The target is a deazaflavin-dependent oxidoreductase of the nitroreductase family, from Actinomycetes.

Target sequence: MPSVGAKLLRTRWFVRAPIWVFRARLGFLFGGRLLLLEHRGRKSGQVRYVVLETVDRPDADTVVIASGFGPTSQWYRNLLAEPHCRVSVGWRHRAPAVARMLDIEETAAVLAGYRVRHPKAYQELGGIIEEATGQGIDTVPMVELSMRVDHPG

Starting binder, a miniprotein of 68 residues: QIEVFFSLLVLLFELLDEIEDLIEALEEGDDGEGEENKERLSRFLRVLPRFIASIFRYFSSIVEEIAQ

Computed backbone of the complex, before any changes:
Amino acid sequence: MPSVGAKLLRTRWFVRAPIWVFRARLGFLFGGRLLLLEHRGRKSGQVRYVVLETVDRPDADTVVIASGFGPTSQWYRNLLAEPHCRVSVGWRHRAPAVARMLDIEETAAVLAGYRVRHPKAYQELGGIIEEATGQGIDTVPMVELSMRVDHPG
Amino acid sequence: QIEVFFSLLVLLFELLDEIEDLIEALEEGDDGEGEENKERLSRFLRVLPRFIASIFRYFSSIVEEIAQ
Repeated sequence: MPSVGAKLLRTRWFVRAPIWVFRARLGFLFGGRLLLLEHRGRKSGQVRYVVLETVDRPDADTVVIASGFGPTSQWYRNLLAEPHCRVSVGWRHRAPAVARMLDIEETAAVLAGYRVRHPKAYQELGGIIEEATGQGIDTVPMVELSMRVDHPG
Repeated sequence: QIEVFFSLLVLLFELLDEIEDLIEALEEGDDGEGEENKERLSRFLRVLPRFIASIFRYFSSIVEEIAQ
């Protein structure tokens, strides 16, 4: 059987293929429903990429994302260590952004809005998240990304 | 339906990225979180069949609607 090394090699390039597909314009097709987060690895120092759902977009410069699989996800922990990042969403490309962790009340409000906008997705994703993490969707950490306005400069 | 399919697909991509990150963390040999990372990886791999089944169910439903 392939060793852990063989699995890691296969996961490394195969899992990254969806990221490259999004970077090749697929996120454009989803009209801001998806975003690409560029963030810095806290141990490696290298730039990393992750495609996430835009859980909420309260205004043109602000998006909310969720760490669906808990507060120990790598991108979440990386943002805790280095909150400066870049966001591609809708027509915004690699916009400089700063992460802020939402508290429990803010998270509940975002989830309530998400449930209204996407009730079936809320149900399905909630079930999968609870199975994967052992915790309810109401404990999912959420992050606000405030994209920088380039003009006042 | 289409909205659920895309939401599930995106969450799957996030899961795959987190699996990759966990494997990289385990490969680094960091003593601090190795056992937690192994447990999380096991849970993530275990949920994949249900996750994929859900995606497939919504995709099949979309295809059947188009075929009508």

The site spans target strands carrying Leu34, Leu52 and Glu53, a loop around Phe69, and a helical stretch from Lys120 to Ala132. The binder meets it with two helices. All structures and binding effects here are computed, not measured.

Each mutant is compared with the reference, the best design so far. Edited positions belong to the binder, and the residues they touch belong to the target.

What does Asp21Gln/Ile23Phe/Arg40Leu do to the starting design? In the first helix, Asp21 rests against Gln74 and Ile23 grazes target Leu8. In the second, Arg40 hydrogen-bonds to Thr72.

Prediction: The modelled interaction gets much weaker. Gln21 still meets Gln74 and Phe23 only brushes target Val4, while Leu40 has no lasting partner. Losing the Thr72 bond may contribute.

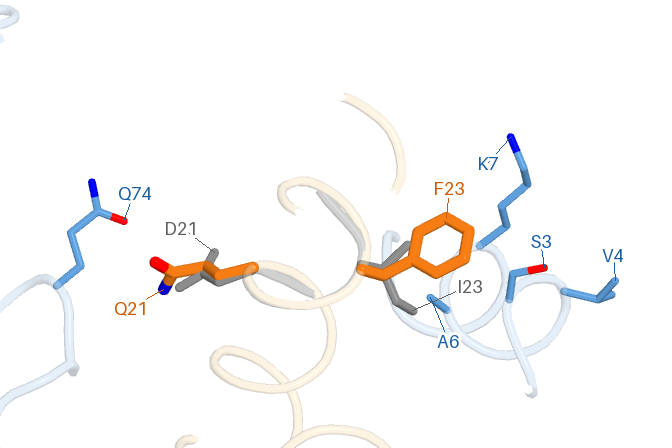
Ile23Phe and Asp21Gln near target Val4 and Gln74, with the old binder overlaid on the new pose, old side chains gray, new ones orange and target residues blue. Here and below, any dashes link polar atoms that lie close in one sampled model; only those that persist from model to model count as bonds in the text.

How about Glu3Leu/Leu16Ile/Tyr58Gln? Glu3 skims Arg33 and His118, Leu16 skims Val15, and Tyr58, in the second helix, lies against Glu124 and hydrogen-bonds to it.

Prediction: This mutant badly underperforms in silico. Leu3 meets Arg33 and Ile16 meets Thr11, but Gln58 hardly reaches Glu124. Binder Ser54 picks up a bond to that glutamate, which may be a poor substitute for the tyrosine.

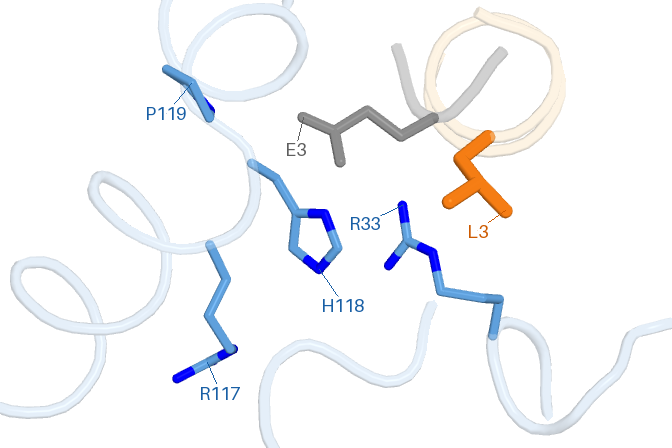
Glu3Leu beside target Arg33 and His118.

Where does Ile19Leu/Glu24Asp/Arg43Met lead? Ile19 and Glu24 have no stable partners. Arg43, in the second helix, touches Ala132 and hydrogen-bonds to the Glu131 backbone.

Prediction: It is inferior by the score. Positions 19 and 24 stay free, and Met43 nestles against Phe69, Ala132 and Thr133. The added packing perhaps fails to repay the lost hydrogen bond.

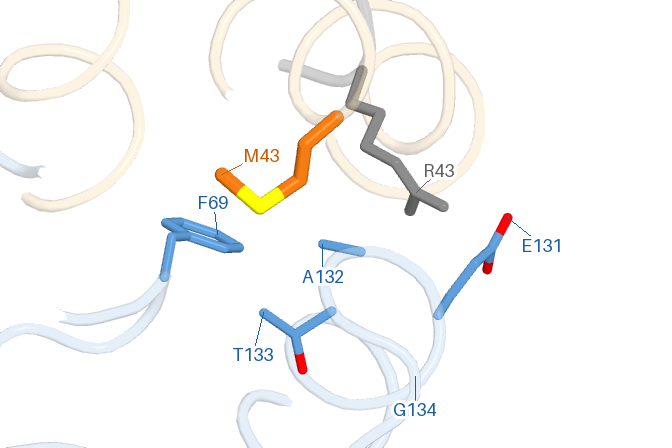
Arg43Met among target Phe69, Ala132 and Thr133.

What happens with Val4Ser/Leu11Met/Glu20Gln? Along the first helix, Val4 touches Lys120, Ala121 and Glu124, Leu11 sits among Phe69, Leu125 and Ile129, and Glu20 meets Arg12.

Prediction: The mutant is expected to bind far more weakly. Met11 keeps its partners and adds Gly68, but Ser4 retains only Ala121 and Gln20 moves to target Leu8. Thinner packing at position 4 and a lost charge beside Arg12 are both plausible costs.

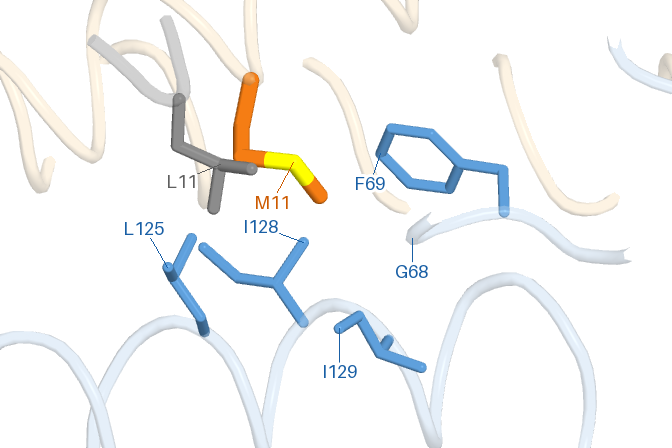
Leu11Met with target Gly68, Phe69, Leu125 and Ile129.

What comes of Glu3Ser/Phe6Thr/Ser54Lys? Glu3 lies at the edge of Arg33 and His118, Phe6 leans on Phe30, and Ser54, in the second helix, just reaches Glu124.

Prediction: The modelled interaction gets stronger, and all three edits enter the new reference. Ser3 hydrogen-bonds to Arg33 and His118, and Thr6 touches Leu34. Lys54 lies along Ile128 and forms a salt bridge with Glu124, as binder Arg57 gives up its own. Binder Ser7 also gains a bond to Tyr114. Better-matched polar partners probably help, though no single edit can take the credit.

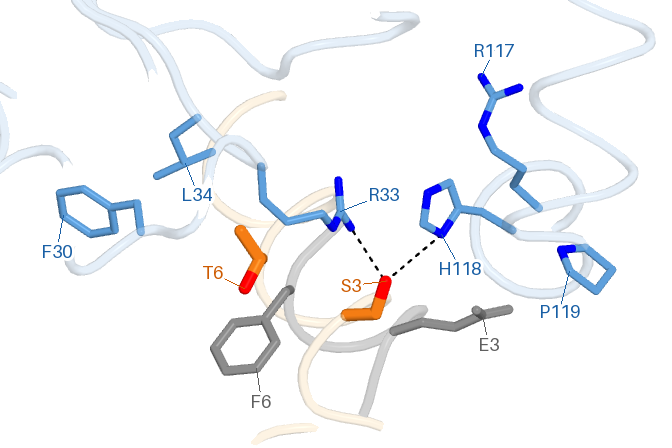
Glu3Ser and Phe6Thr near target Phe30, Arg33, Leu34 and His118.

How does Asp21Ser/Arg40Tyr/Arg43Ile compare? In this reference, the old residues hydrogen-bond to Gln74, Thr72 and the Ala132 backbone, respectively.

Prediction: It is far inferior by the score. Ser21 only grazes Arg48 and Gln74, Tyr40 lies against Thr72 and Ser73, and Ile43 meets Phe69, Ala132 and Thr133. All three hydrogen bonds vanish, a combined loss that packing apparently cannot offset.

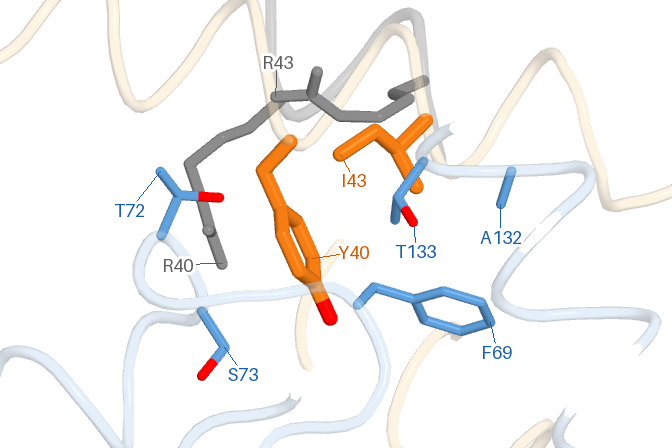
Arg43Ile and Arg40Tyr near target Phe69, Thr72 and Ala132, with the old binder overlaid on the new pose.

What is the effect of Leu8Lys/Val10Ile/Phe51Val? Binder Leu8 contacts Leu125, Val10 sits against Leu34, Leu52 and Glu53, and Phe51, in the second helix, covers Ile128.

Prediction: Computed binding is much weaker, with no reliable placement of the binder. Adding charge near Leu125 or shrinking the side chain over Ile128 could disturb the hydrophobic face, but there are no contacts to check.

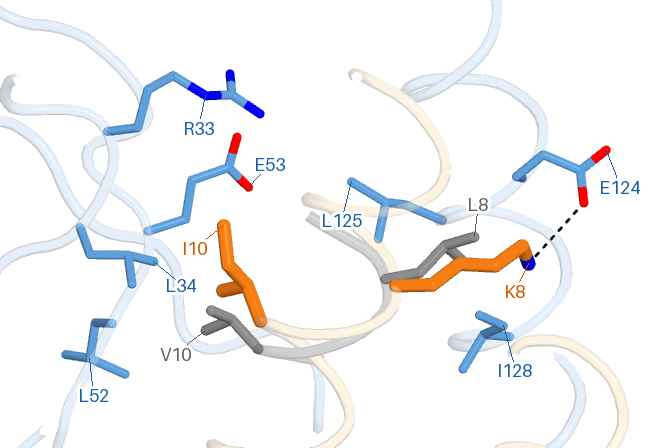
Val10Ile and Leu8Lys near target Leu34, Leu52 and Leu125.

And Leu8Arg/Val10Lys/Phe13Trp? Besides Leu8 on Leu125 and Val10 on the strands, this changes Phe13, which touches Phe14 and Val15.

Prediction: It underperforms severely in silico, and its position on the target is uncertain. Two long, charged side chains on largely nonpolar surfaces are a possible cause.

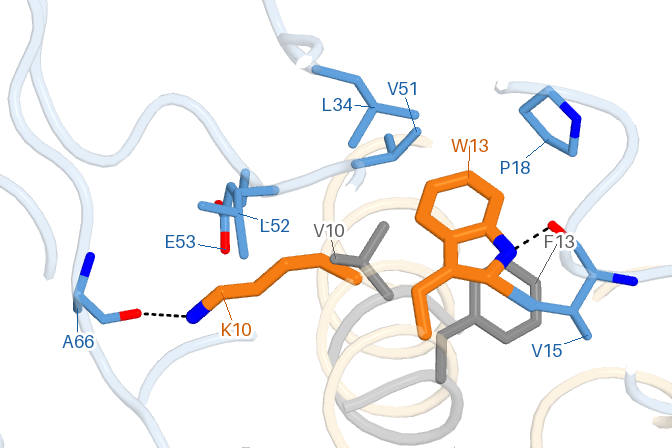
Val10Lys and Phe13Trp near target Val15, Pro18, Leu34 and Leu52.

How does Val10Thr/Arg40Leu/Arg43Leu fare? Val10 faces the strands, while the arginines bond to Thr72 and the Ala132 backbone.

Prediction: The modelled interaction weakens sharply. Thr10 keeps all of valine's neighbors, and the leucines still touch Thr72 and Ala132. Leucine side chains cannot hydrogen-bond, however, which may again be the cost of replacing these arginines.

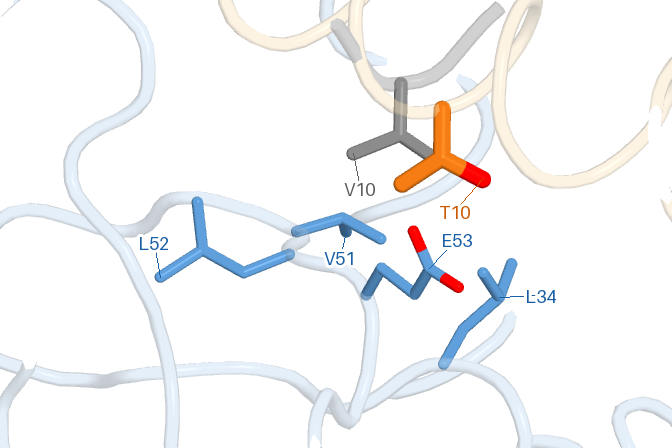
Val10Thr against target Leu34, Leu52 and Glu53.

What follows from Leu11Asp/Leu15Gln/Glu18Asp? Both leucines touch Phe69, with Leu11 also reaching Leu125 and Ile128. Glu18 hydrogen-bonds to Thr72 and the Ser73 backbone.

Prediction: Far weaker binding is predicted, and no trustworthy arrangement emerges. Burying polar groups against Phe69 is likely unfavorable, especially a charged aspartate.

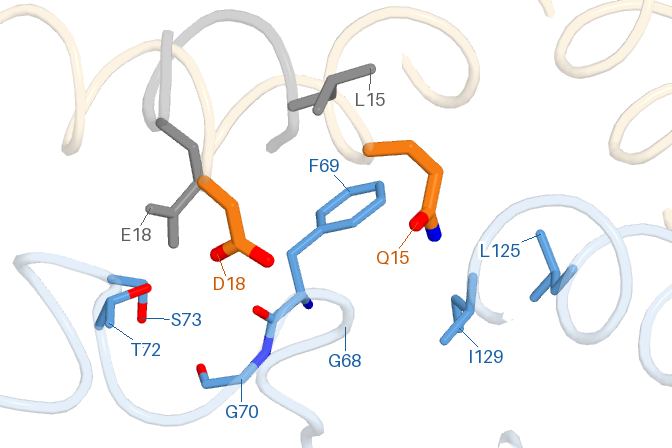
Glu18Asp and Leu15Gln near target Phe69, Thr72 and Ser73, with the mutant overlaid on the earlier design's pose.

What does Glu14Gly/Leu15Asn/Arg50Asn bring? Glu14 touches Ser67 and Phe69 and bonds to the Gly68 backbone. Leu15 rests on Phe69, and Arg50, in the second helix, forms a salt bridge with Glu131.

Prediction: By the score, it is greatly inferior. The binder docks differently, with Gly14 and Asn15 bonding to the Val51 backbone and Asn50 scarcely reaching Glu131. Removing several anchors at once probably releases the original pose.

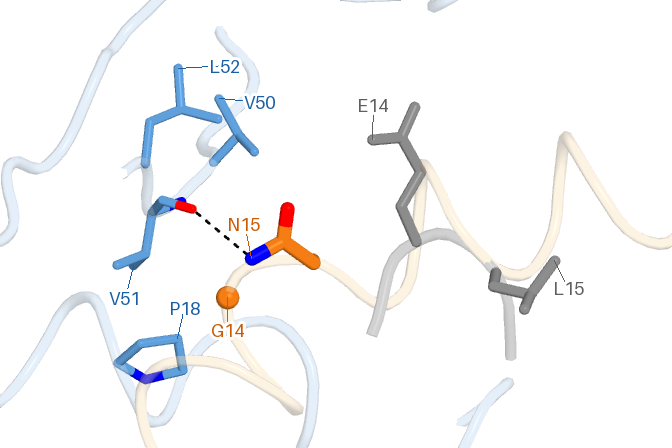
Glu14Gly and Leu15Asn near target Val50, Val51 and Leu52, with the old binder overlaid on the new pose.

How does Leu8Met/Glu14Lys/Val47Met turn out? Leu8 meets Leu125, Glu14 holds the Gly68 loop, and Val47, in the second helix, touches Glu131 and Ala132.

Prediction: Modelled binding becomes much weaker. The binder shifts, leaving Met8 without a partner, Lys14 skimming Ala66 and Gly68, and Met47 on Phe69. Lysine cannot accept a hydrogen bond as glutamate does, which may loosen the hold on the loop.

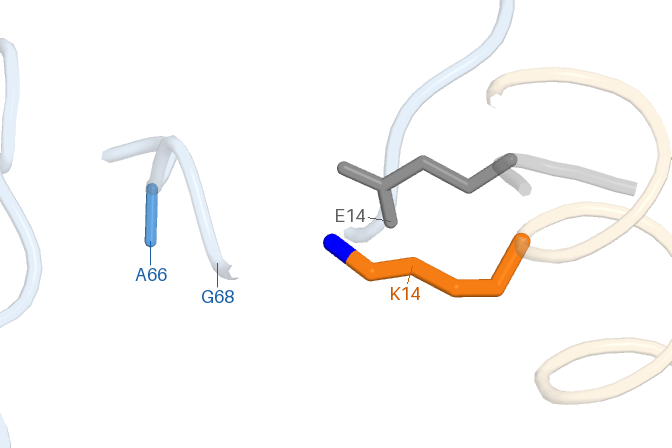
Glu14Lys near target Ala66 and Gly68, with the old binder overlaid on the new pose.

What about Ser3Ile/Val4Met/Glu20Ala? Ser3 bonds to Arg33 and His118, Val4 contacts Lys120, Ala121 and Glu124, and Glu20 forms a salt bridge with Arg12.

Prediction: The mutant underperforms by a wide margin in silico. Ile3 merely touches Arg33, Met4 loses Lys120, and Ala20 meets Arg10. Binder Ser7 also drops its bonds to Glu53 and Tyr114, so an eroded polar network is a likely explanation.

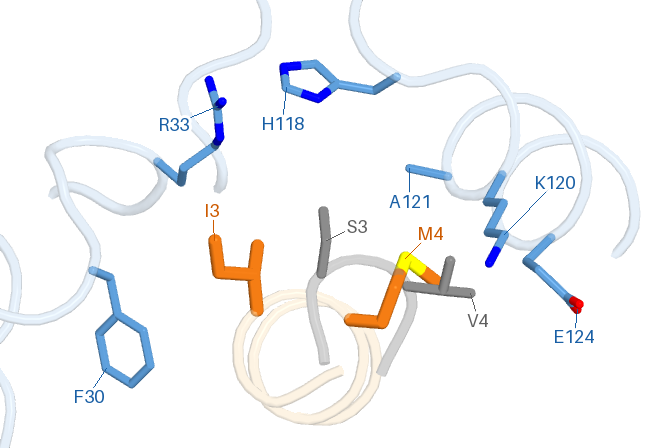
Val4Met and Ser3Ile near target Arg33, His118, Ala121 and Glu124.

Where does Glu18Lys/Glu20Gln/Phe51Tyr land? The glutamates engage the Thr72 loop and Arg12, respectively, and Phe51 covers Ile128.

Prediction: It is predicted to bind much more weakly. In a different pose, Tyr51 stays on Ile128, Lys18 meets Phe69, and Gln20 touches Val15 and Val50 and bonds to the Tyr49 backbone. The two acids may have helped orient the first helix.

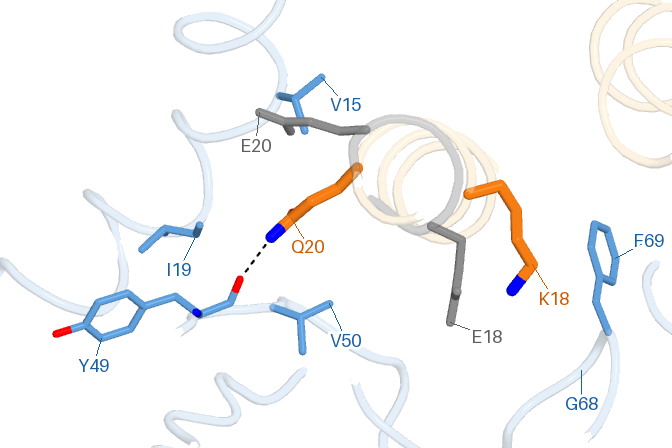
Glu18Lys and Glu20Gln near target Val15, Tyr49, Val50 and Phe69, with the old binder overlaid on the new pose.

What does Leu8Tyr/Glu18Tyr/Arg50Asn do? The old residues supply packing against Leu125, bonds to Thr72 and Ser73, and the Glu131 salt bridge.

Prediction: It ranks far below the reference by the score, and the model cannot place it with confidence. Two bulky rings and a lost charge pair are suspects, but the cause stays open.

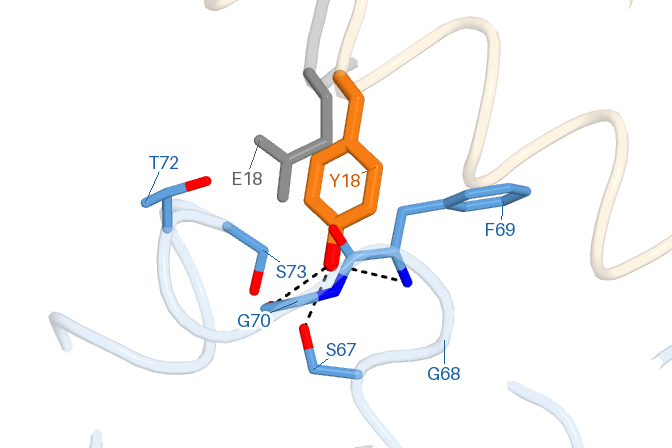
Glu18Tyr beside target Phe69, Thr72 and Ser73.

How does Leu11Phe/Leu15Val/Lys54Glu perform? The leucines flank Phe69, and Lys54 pairs with Glu124.

Prediction: The computed interaction is far weaker. Phe11 touches Gly68, Leu125 and Ile129 but loses Phe69, which the shorter Val15 hardly reaches. Glu54 puts a negative charge next to Glu124. Repulsion and poorer coverage of Phe69 probably both count.

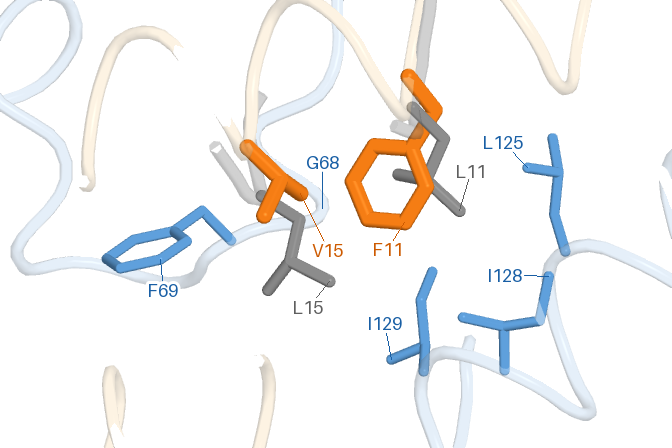
Leu11Phe and Leu15Val near target Gly68, Phe69, Leu125 and Ile129.

What happens with Leu11Phe/Glu14Gly/Leu16Ile? Leu11 sits among Phe69, Leu125 and Ile128, Glu14 bonds to the Gly68 backbone, and Leu16 skims Val15.

Prediction: It underperforms in silico. Phe11 meets Glu53, Phe69 and Leu125, and Ile16 settles on Val15, but Gly14 only brushes Phe69. Glycine gives up the loop bond and tends to destabilize helices, either of which could matter.

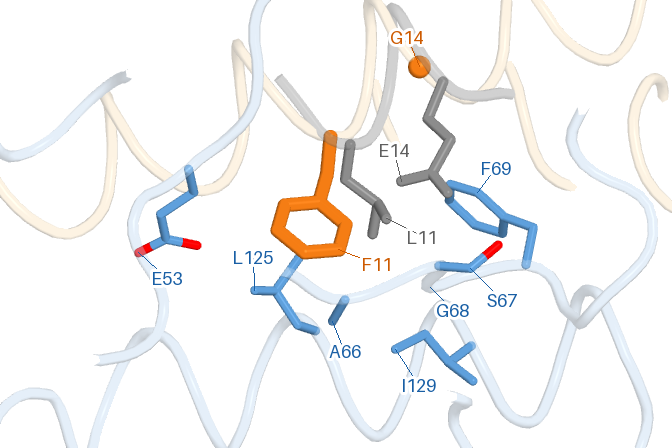
Leu11Phe and Glu14Gly near target Glu53, Gly68, Phe69 and Leu125.

What comes of Val10Ala/Leu15Met/Asp21Ser? Val10 touches Leu34, Leu52 and Glu53, Leu15 rests on Phe69, and Asp21 bonds to Gln74.

Prediction: The mutant is predicted to bind more tightly and becomes the reference. Ala10 touches only Glu53, Met15 stays on Phe69, and Ser21 meets Gln74 without a hydrogen bond. Binder Glu14 gains a bond to Trp75, but several weaker mutants have that too, and Ser21 also appears in one. The contacts do not readily explain the gain; a small residue at 10 and a flexible one at 15 may let the helix seat better.

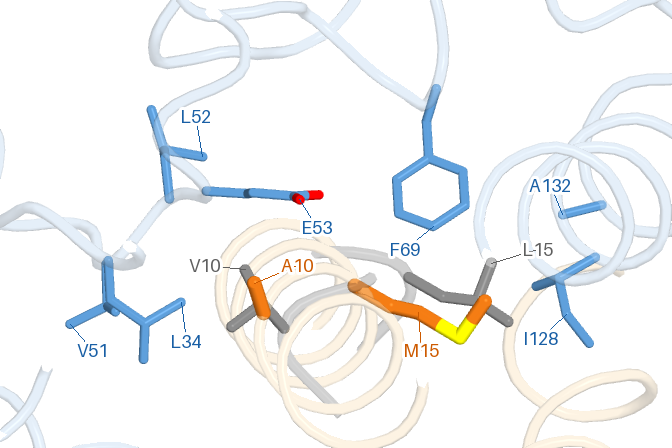
Val10Ala and Leu15Met near target Leu34, Leu52, Glu53 and Phe69.

This is the best design overall, carrying Glu3Ser/Phe6Thr/Val10Ala/Leu15Met/Asp21Ser/Ser54Lys. It is far superior to the start by the score, and its interface is modelled with confidence.

Final sequence: QISVFTSLLALLFEMLDEIESLIEALEEGDDGEGEENKERLSRFLRVLPRFIAKIFRYFSSIVEEIAQ

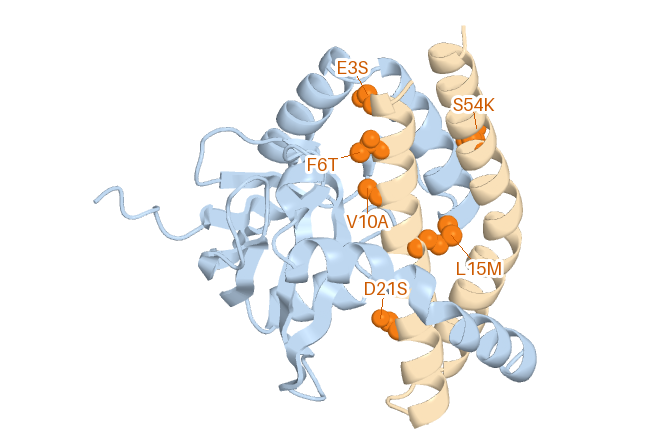
The final complex, with the target pale blue, the binder pale orange, and side chains that differ from the start as orange spheres.

So what does this target want? Since every edit comes in a group, the preferences at single positions are inferences. The predictions favor a hydrophobic center over target Phe69, Leu125 and Ile128, supplied by binder Leu11, Met15, Phe44 and Phe51, with Val4 and Leu8 alongside and a small alanine at 10 facing the strands.

Around that center, they favor matched polar partners. On the binder's first helix, Ser3 and Ser7 bond to the target's Arg33 region, Glu14 and Glu18 hold the stretch from Gly68 to Trp75, and Glu20 faces the arginines of a target helix. On the second, Arg40 bonds to target Thr72, Arg43 meets Ala132, Arg50 pairs with Glu131, and Lys54 and Tyr58 engage Glu124.

The predictions argue against charged or strongly polar side chains at binder positions 8, 10, 11 and 15, glycine or lysine at 14, an acid at 54, and trading the arginines at 40 and 43 for hydrophobic bulk.